The target is a response regulator, and the binder is a nanobody. Residues in each are numbered sequentially along the chain shown.

Target sequence: MTTGLDGCRVLVVEDESLVAMLLETMLEDMGCTPVGPIGTVDEALEVIAADPGLDAALLDVNVAGRVVFPVASALAERNVPFLFSTGYGEGGLPDDWRGRPTIQKPFTEATVREALQKTLGISLA

Starting binder sequence: QVKLEESGGGLVQAGGSLRLSCAASERTSSIRQMAWFRQAPGAEREFVAVIYLRLGITYYADSVKGRFTISRDNAKVTVYLQMNNLKREDTAVYFCAVALEYVVGFAPELADYWGQGTQVTVSS

A model of the two together, with the target as the first chain:
């Protein structure tokens, strides 16, 4: 299977254990290496500071009662591409993050794959 | 195409138990998850329980946690729903559903195949 994602190290920031487990499994099926899953903003920041080899990240907008945007800022400073995951019926992103790739729950493995390919600039054609 | 056959419904007294079965066709190697949904008269289908077949992980709606158990027969491609301590609000048609890929969320529109349903009626 040629997705363009083999060996891609993807940080997952998600506090719901079932969702985190499914995302980890989806990423592994795509040939990615999941980093985490990480359930808090503070721990995510520590991982970003310590891990020089992150290729991408998937960020749930609300993590353990906090918005994830400090994590997004840290990734942007390192030029690590990322996408957001939003919950059921959640509104849009703040102006600073508007236009970033986003997927909304509920979603499938194909949704995650396509969003990650878009985030990394991988051409499907 | 996956065909699903539910059985095990019926009439039961409140506090009683029932065990539902859902047998998938022998073309099941691509199935990632199987779930139970239910629909009371005049209501939308609501999620009850799911099993992620390859992972062996289960998940339940809050309204049934601790009372219902979803499981799988390792010798057959059959999924069960053991329903204990049944309440009148559990009365519904119970539907088996299949997804051919992992799904985050439990929306009915993301199921690929549905069974025809089996009636569960809980009396006083």
């Amino acid at each position: 299977m040629t997705t363009g994602l083999d060996g891609c190290r993807v940080l997952v920031v998600e506090d719901e254990s079932l969702v985190a487990m499914l995302l980890e499994t989806m990423l592994e099926d795509m040939g990615c290496t999941p980093v985490g899953p990480i359930g808090t903003v503070d721990e995510a920041l520590e991982v970003i500071a310590a891990d020089p080899g992150l290729d991408a990240a998937l960020l749930d907008v609300n993590v353990a009662g906090r918005v994830v945007f400090p994590v997004a800022s840290a990734l942007a400073e390192r030029n690590v591409p990322f996408l957001f995951s939003t919950g059921y019926g959640e509104g849009g992103l703040p102006d600073d993050w508007r236009g970033r790739p986003t997927i909304q729950k509920p979603f499938t493995e194909a949704t995650v794959r396509e969003a990650l390919q878009k985030t990394l600039g991988i051409s499907l054609a | 195409q996956v065909k699903l056959e539910e059985s095990g419904g019926g009439l039961v007294q409140a506090g009683g138990s029932l065990r539902l079965s859902c047998a998938a066709s022998e073309r099941t190697s691509s199935i990632r998850q199987m779930a139970w949904f239910r629909q009371a008269p005049g209501a939308e289908r609501e999620f009850v329980a799911v099993i992620y077949l390859r992972l062996g992980i289960t998940y339940y709606a809050d309204s049934v946690k601790g009372r219902f158990t979803i499981s799988r027969d390792n010798a057959k491609v059959t999924v069960y729903l053991q329903m204990n301590n049944l309440k009148r609000e559990d009365t519904a048609v119970y539907f088996c559903a299949v997804a051919l890929e992992y799904v985050v969320g439990f929306a009915p529109e993301l199921a690929d195949y549905w069974g025809q349903g089996t009636q569960v009626t809980v009396s006083s």

Every structure and every effect on binding described here comes from computation, a reasonable guess by a structure prediction model and not a laboratory measurement.

## Gly105Leu

The first reference is the starting binder itself. Gly105 sits in CDR3, where it makes only slight contact with the target's Tyr88 and Pro106, both in loops. The mutation replaces a residue that has no side chain with a bulky, greasy one.

The binder with Gly105Leu should bind the target far less avidly than the reference, by this prediction, so the reference is unchanged. The model no longer places residue 105 against the target with any confidence. A likely reason is size: leucine probably needs room that this close-fitting stretch of CDR3 does not have.

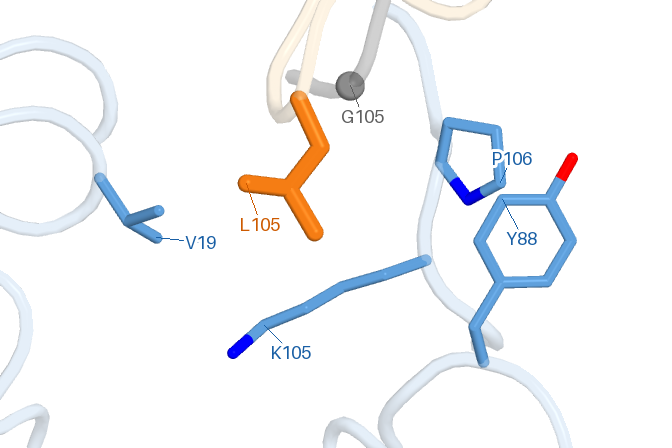
Close-up of Gly105Leu, with the old side chain in gray, the new one in orange, and the target's Val19, Tyr88, Lys105 and Pro106 in blue. Throughout, dashed lines are the polar contacts of just the one model drawn; the description keeps to bonds found in a majority of the models.

## Tyr52Phe with Leu110Ile

This mutant carries two mutations. Tyr52, in CDR2, lies against the target's Leu18 and Leu22, which are on a helix. Leu110, in CDR3, rests on Pro106 and Thr108. Tyr52Phe removes a hydroxyl group, while Leu110Ile only changes the shape of a greasy side chain.

Modelled in complex with the target, the double mutant is seemingly a weaker binder than the reference, which stays in place. Phe52 still covers Leu18 and Leu22, but Ile110 touches only Pro106 and loses Thr108. That lost contact may contribute, though with both mutations made together the blame cannot be assigned to either.

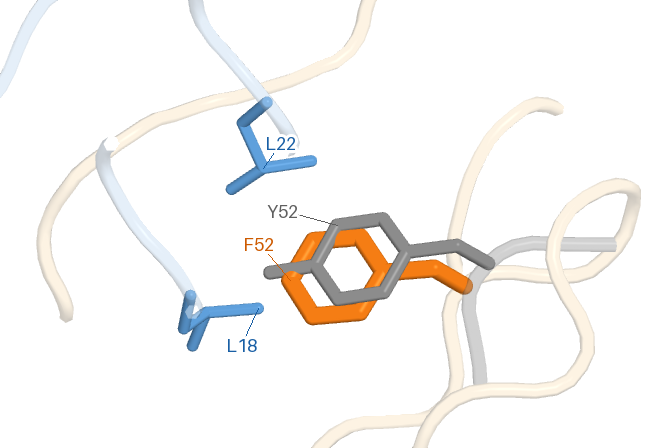
Close-up of Tyr52Phe beside the target's Leu18 and Leu22.

## Val104Pro

Val104 is in the middle of CDR3. In the reference its side chain nestles among the target's Val19, Leu22, Lys105 and Phe107, and its backbone shares a hydrogen bond with the backbone of Phe107.

The modelled complex suggests that Val104Pro, versus the reference, greatly loosens binding to the target. The reference is kept. The mutant's residue 104 has no reliable placement at the interface. Proline stiffens the backbone and limits its hydrogen bonding, which probably suits this position badly, since here the backbone as well as the side chain meets the target.

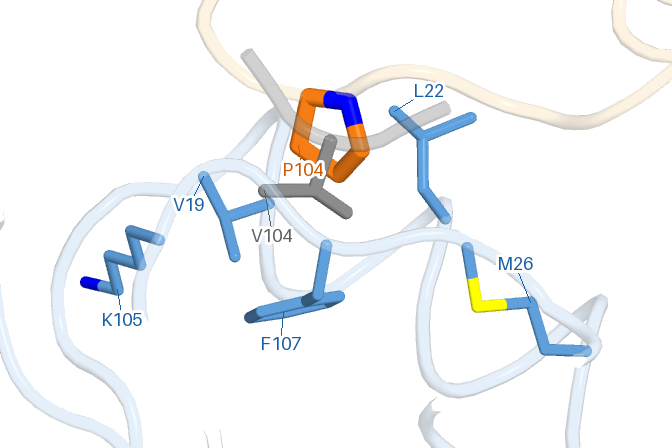
Close-up of Val104Pro with the target's Val19, Leu22, Met26, Lys105 and Phe107.

## Ile57Ala

Ile57, in CDR2, makes a greasy contact with Met21 on the target's helix. The mutation trims it to a single methyl group.

In predicted binding, Ile57Ala against the reference is roughly a tie, and the reference carries on unchanged. Ala57 still touches Met21. The inference is that this contact asks for little bulk, so shortening the side chain costs nothing the model can detect.

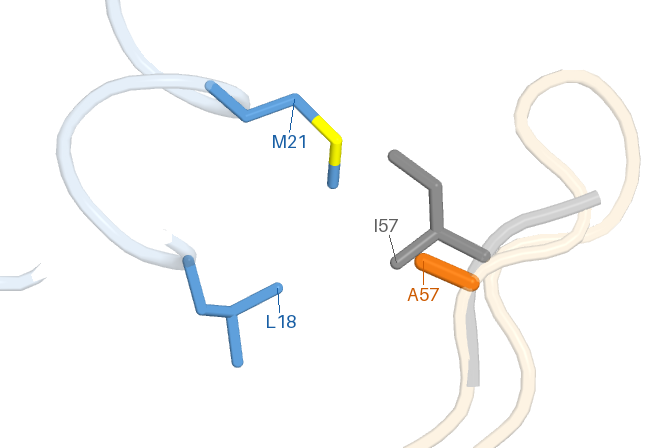
Close-up of Ile57Ala with the target's Leu18 and Met21.

## Tyr52Phe with Gly105Thr

Tyr52Phe returns here with a different partner. As before, Tyr52 covers Leu18 and Leu22, and Gly105 lightly meets Tyr88 and Pro106. Gly105Thr adds a branched, polar side chain where there was none.

The pair appears to impair predicted binding to the target severely, and the reference stands. Neither Phe52 nor Thr105 is confidently positioned against the target. Crowding at position 105 is a plausible cause, because threonine, like leucine, puts bulk where glycine has none. Still, the two mutations are not separated here.

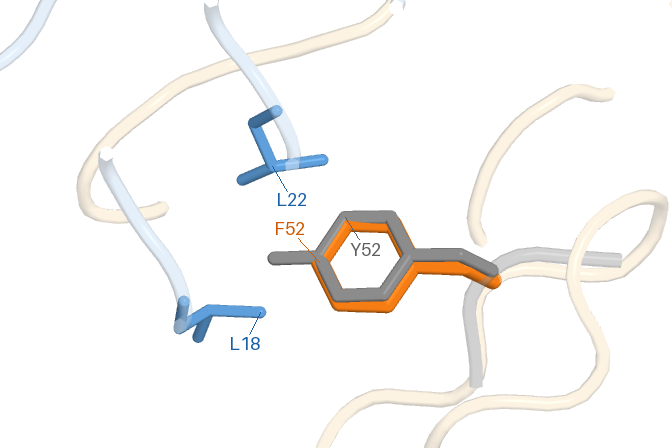
Close-up of Tyr52Phe, from the mutant that also carries Gly105Thr, with the target's Leu18 and Leu22.

## Tyr102His

Tyr102, in CDR3, lies against the target's Leu22, Thr25 and Met26, and its backbone hydrogen-bonds with the backbone of Glu109. Histidine exchanges the phenol ring for a smaller ring that is also polar.

For the Tyr102His mutant, the interface with the target is predicted to bind about as well as before, so the reference does not change. His102 keeps Leu22, Met26 and the backbone bond to Glu109, and gives up Thr25. Both residues are aromatic and polar, which may be why the exchange is nearly neutral.

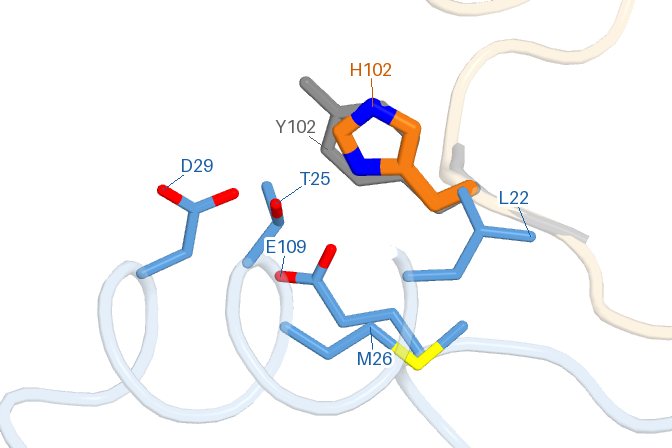
Close-up of Tyr102His with the target's Leu22, Thr25, Met26, Asp29 and Glu109.

## Tyr102Trp

The same tyrosine, with the same contacts to Leu22, Thr25, Met26 and the backbone of Glu109, is now replaced by tryptophan, the largest aromatic residue, which can also form a hydrogen bond through its side chain.

The binder with Tyr102Trp should bind the target more avidly than the reference, according to the model, and it becomes the new reference. Trp102 stays against Thr25 and Met26 and keeps the backbone bond to Glu109. It gives up Leu22 but gains a side-chain hydrogen bond to Asp29. That polar contact, added to a broad aromatic surface, is the likely source of the gain.

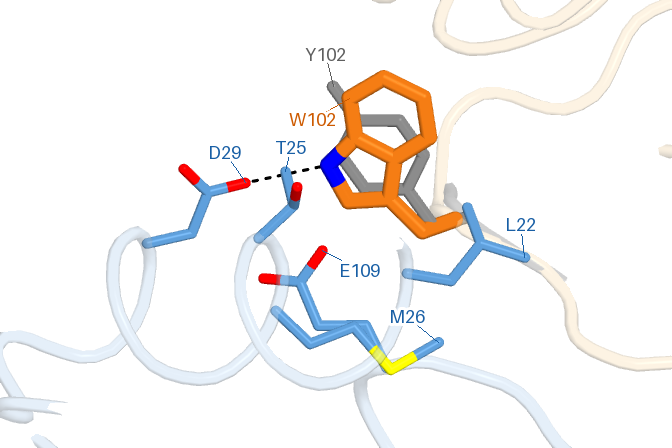
Close-up of Tyr102Trp with the target's Leu22, Thr25, Met26, Asp29 and Glu109.

## Val103Thr

Now working from the binder with Trp102, the next mutation falls on its CDR3 neighbor. Val103 has only glancing contact with the target's Leu22, Met26, Phe107 and Thr108. Threonine is about the same size but carries a hydroxyl group.

Modelled in complex with the target, the Val103Thr mutant is seemingly a stronger binder, and it becomes the reference. The contacts do not explain why. Thr103 has the same glancing contacts as valine had, and nearby Leu110 even loses its touch on Thr108.

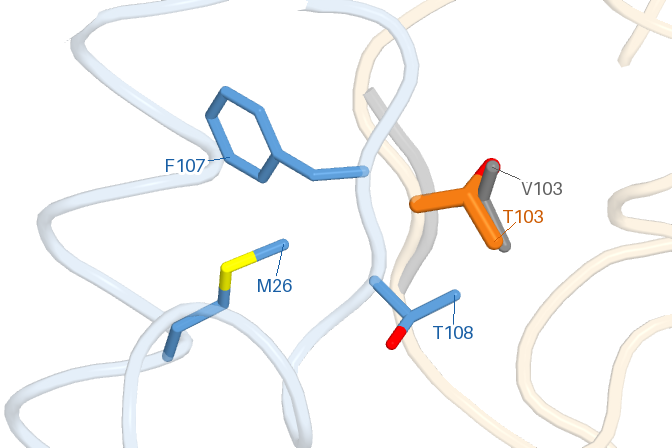
Close-up of Val103Thr with the target's Met26, Phe107 and Thr108.

## Tyr59Leu

Tyr59, in CDR2, lies against Leu18 on the target's helix. The mutation keeps a greasy side chain but removes both the aromatic ring and its hydroxyl.

The modelled complex suggests that Tyr59Leu, versus the reference, loosens binding to the target by a large margin, and the reference is retained. Leu59 still meets Leu18, and Ile57 now reaches Leu18 as well, so the listed contacts do not account for the loss. Perhaps the aromatic ring matters here in a way that a simple contact does not capture.

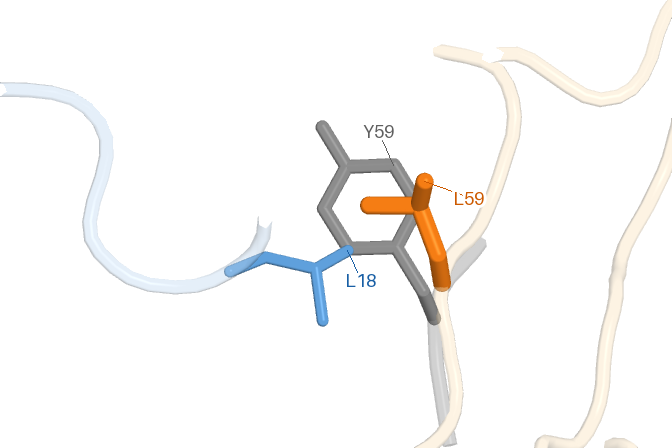
Close-up of Tyr59Leu with the target's Leu18.

## Tyr52Trp with Leu55Ala

Two CDR2 residues change together. Tyr52 covers Leu18 and Leu22, and in the present reference Leu55 rests on Thr25. Tyr52Trp enlarges the aromatic side chain, while Leu55Ala cuts a greasy one short.

The predicted binding comparison gives a large advantage to the reference, which remains. The model finds no dependable position for either new residue. The larger ring may not fit over the two leucines, or the loss of Leu55 may matter. This mutant cannot tell the two apart.

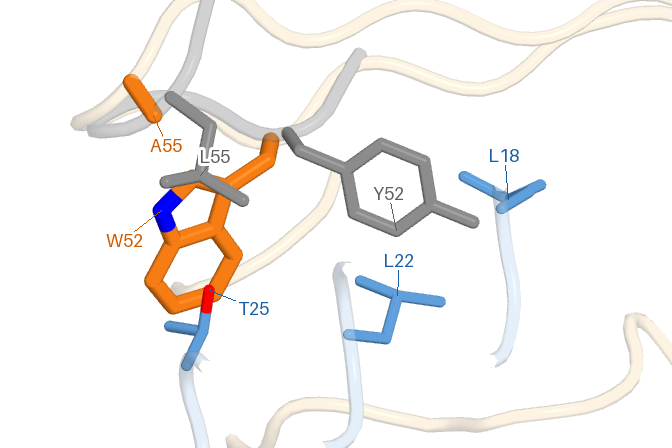
Close-up of Tyr52Trp and Leu55Ala with the target's Leu18, Leu22 and Thr25.

## Ala107Pro with Leu110Phe

Both residues are in CDR3, and in the present reference both rest on the target's Pro106. Ala107Pro adds a rigid ring, and Leu110Phe replaces a branched greasy side chain with a larger aromatic one.

Together the mutations appear to improve predicted binding to the target, and this mutant becomes the reference. Pro107 keeps its contact with Pro106. Phe110 touches Pro106, Phe107 and Thr108. Elsewhere, Thr103 now meets Thr108, while Trp102 lies against Glu109 and gains a further hydrogen bond to it from its backbone. The wider reach of Phe110 is a reasonable explanation, but the two mutations are not tested apart.

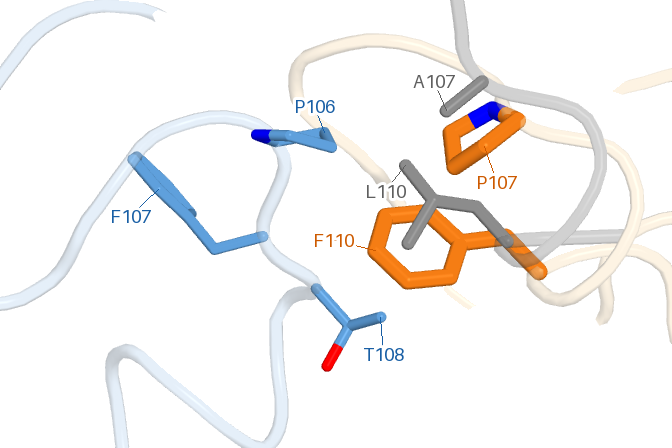
Close-up of Leu110Phe and Ala107Pro with the target's Pro106, Phe107 and Thr108.

## Val104Phe

Val104 still sits among Val19, Leu22, Lys105 and Phe107, with its backbone bonded to that of Phe107. Phenylalanine is greasy too, but much larger.

For the Val104Phe mutant, the interface with the target is predicted to bind far worse, and the reference is kept. Phe104 holds every contact valine had and adds Leu18. In exchange, Tyr59 loses Leu18, and Trp102 loses the extra backbone hydrogen bond to Glu109. The larger side chain probably crowds its neighbors out of their places.

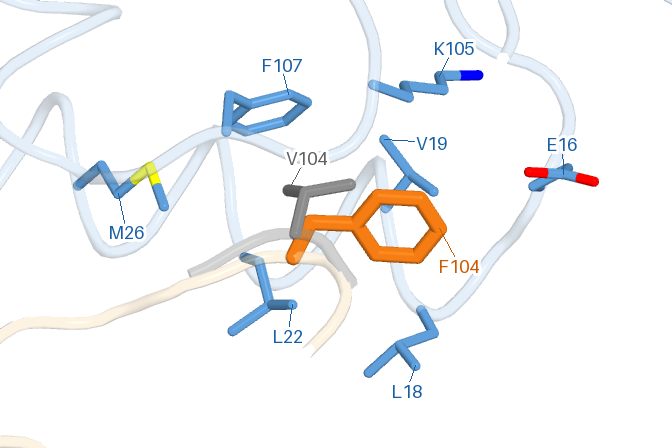
Close-up of Val104Phe with the target's Glu16, Leu18, Val19, Leu22, Met26, Lys105 and Phe107.

## Arg32Lys

Arg32, in CDR1, only grazes the target's Asp29 and Glu109, both acidic. Lysine keeps the positive charge on a different side chain.

The binder with Arg32Lys should bind the target about as avidly as the reference, in the model's estimate, so nothing is carried forward. Lys32 is modelled in salt bridges with both Asp29 and Glu109, yet no gain follows. Since the charge is the same in both residues, much of the attraction may already be present with arginine.

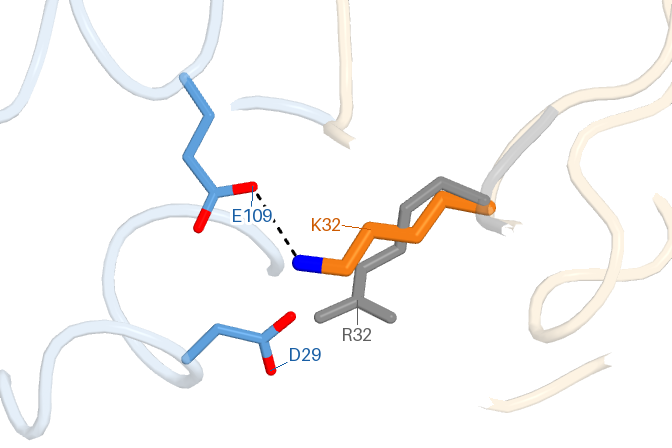
Close-up of Arg32Lys with the target's Asp29 and Glu109.

## Trp102Phe

In the reference, Trp102 lies against Thr25, Met26 and Glu109, hydrogen-bonds to Asp29 through its side chain, and makes two hydrogen bonds to Glu109 through its backbone, one of them to the target's own backbone. Phenylalanine is aromatic but smaller, and its side chain has no polar group.

Modelled in complex with the target, the Trp102Phe mutant is seemingly a much weaker binder, and the reference stays. Phe102 touches Leu22, Thr25 and Met26 and keeps the backbone-to-backbone bond, and Leu55 gains Thr25. Missing are the bond to Asp29, the side-chain contact with Glu109 and the second backbone bond. The loss of polar contact is the likely reason.

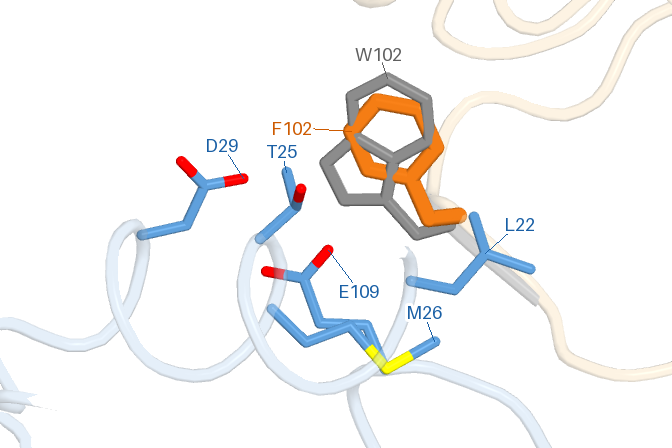
Close-up of Trp102Phe with the target's Leu22, Thr25, Met26, Asp29 and Glu109.

## Trp102Tyr

This mutation starts from the same tryptophan and the same contacts, and puts back the original tyrosine, a smaller ring that does carry a polar hydroxyl.

The modelled complex suggests that Trp102Tyr, versus the reference, loosens binding to the target, and the reference is retained. Tyr102 regains Leu22 and keeps Thr25, Met26 and the backbone-to-backbone bond, while Glu101 now touches Glu109. As with phenylalanine, the hydrogen bond to Asp29 is gone, which probably accounts for at least part of the loss.

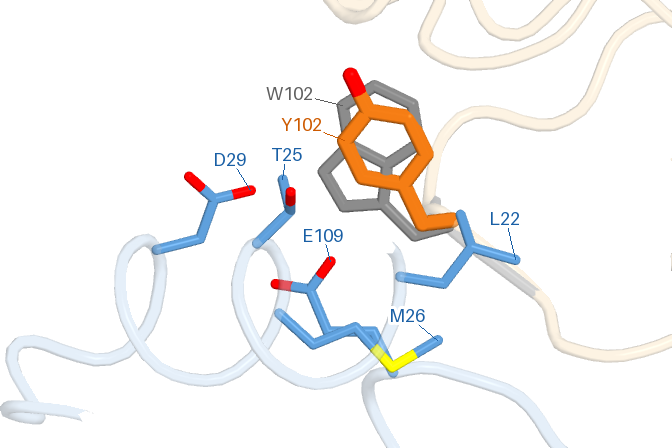
Close-up of Trp102Tyr with the target's Leu22, Thr25, Met26, Asp29 and Glu109.

## Tyr52Phe with Pro107Glu

Tyr52 covers Leu18 and Leu22, and Pro107 rests on the target's Pro106. Tyr52Phe again removes the hydroxyl, while Pro107Glu swaps a compact, greasy ring for a flexible, charged side chain.

In predicted binding, the advantage goes to the reference, which remains. Both new residues keep the contacts of the old ones, so the contacts do not explain the loss. A charged residue against a proline is a doubtful match, but the change at position 52 may share the blame.

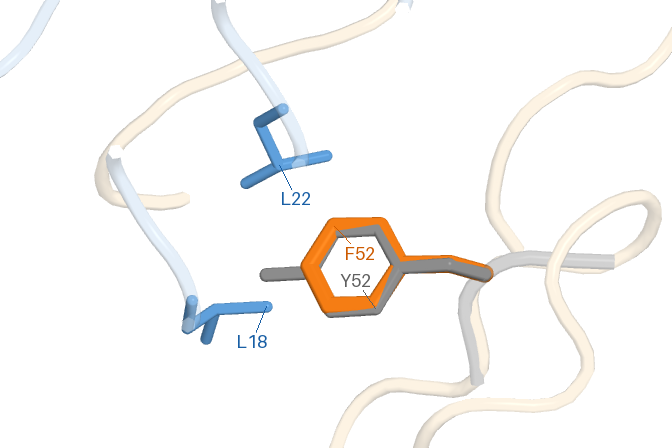
Close-up of Tyr52Phe, from the mutant that also carries Pro107Glu, with the target's Leu18 and Leu22.

## The final design

The best design overall is the reference that carries Tyr102Trp, Val103Thr, Ala107Pro and Leu110Phe. It is predicted to bind far better than the starting binder.

Final binder sequence: QVKLEESGGGLVQAGGSLRLSCAASERTSSIRQMAWFRQAPGAEREFVAVIYLRLGITYYADSVKGRFTISRDNAKVTVYLQMNNLKREDTAVYFCAVALEWTVGFPPEFADYWGQGTQVTVSS

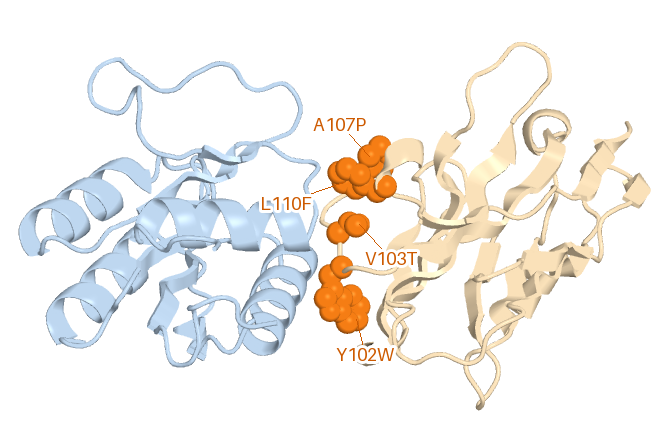
The whole final complex, with the target in pale blue, the binder in pale orange, and the side chains that differ from the start shown as orange spheres.

## What this target wants from a binder

The predictions favor a CDR3 that does most of the work, supported by CDR2. Position 102 is the clearest case. Tryptophan is preferred there, with its side chain bonded to Asp29 and lying against Thr25 and Met26. Tyrosine and histidine are modelled as equals below it, and phenylalanine, with no polar group, falls far behind tryptophan. An aromatic ring alone is not enough.

Position 104 favors valine, a modest greasy side chain among Val19, Leu22, Lys105 and Phe107. Proline and phenylalanine are both predicted to be costly. Position 105 favors glycine: leucine alone does badly, and threonine does too, though only alongside Tyr52Phe. Threonine is preferred to valine at 103, for reasons the contacts leave open.

Against Pro106, Phe107 and Thr108, the favored pair is proline at 107 and phenylalanine at 110, whose separate shares are unknown. Isoleucine at 110 and glutamate at 107 look unpromising, but each is tried only with Tyr52Phe.

In CDR2, tyrosine is favored over leucine at 59, facing Leu18. Tyrosine at 52 is best left alone for now, since its replacements appear only in weaker mutants that carry a second mutation. Position 57 tolerates alanine, and position 32, in CDR1, accepts either arginine or lysine near the acidic Asp29 and Glu109. Two polar contacts are never tested but persist in the final model: the salt bridge from Arg54 to Asp29, and the hydrogen bond from Glu101 to the backbone of Ala110. Keeping them is the cautious choice.

In short, the predictions favor a polar-capable aromatic residue near Asp29, compact residues at the center of CDR3, and greasy or aromatic ones around Pro106. They advise against added bulk at 104 and 105, and against giving up the hydrogen bond to Asp29.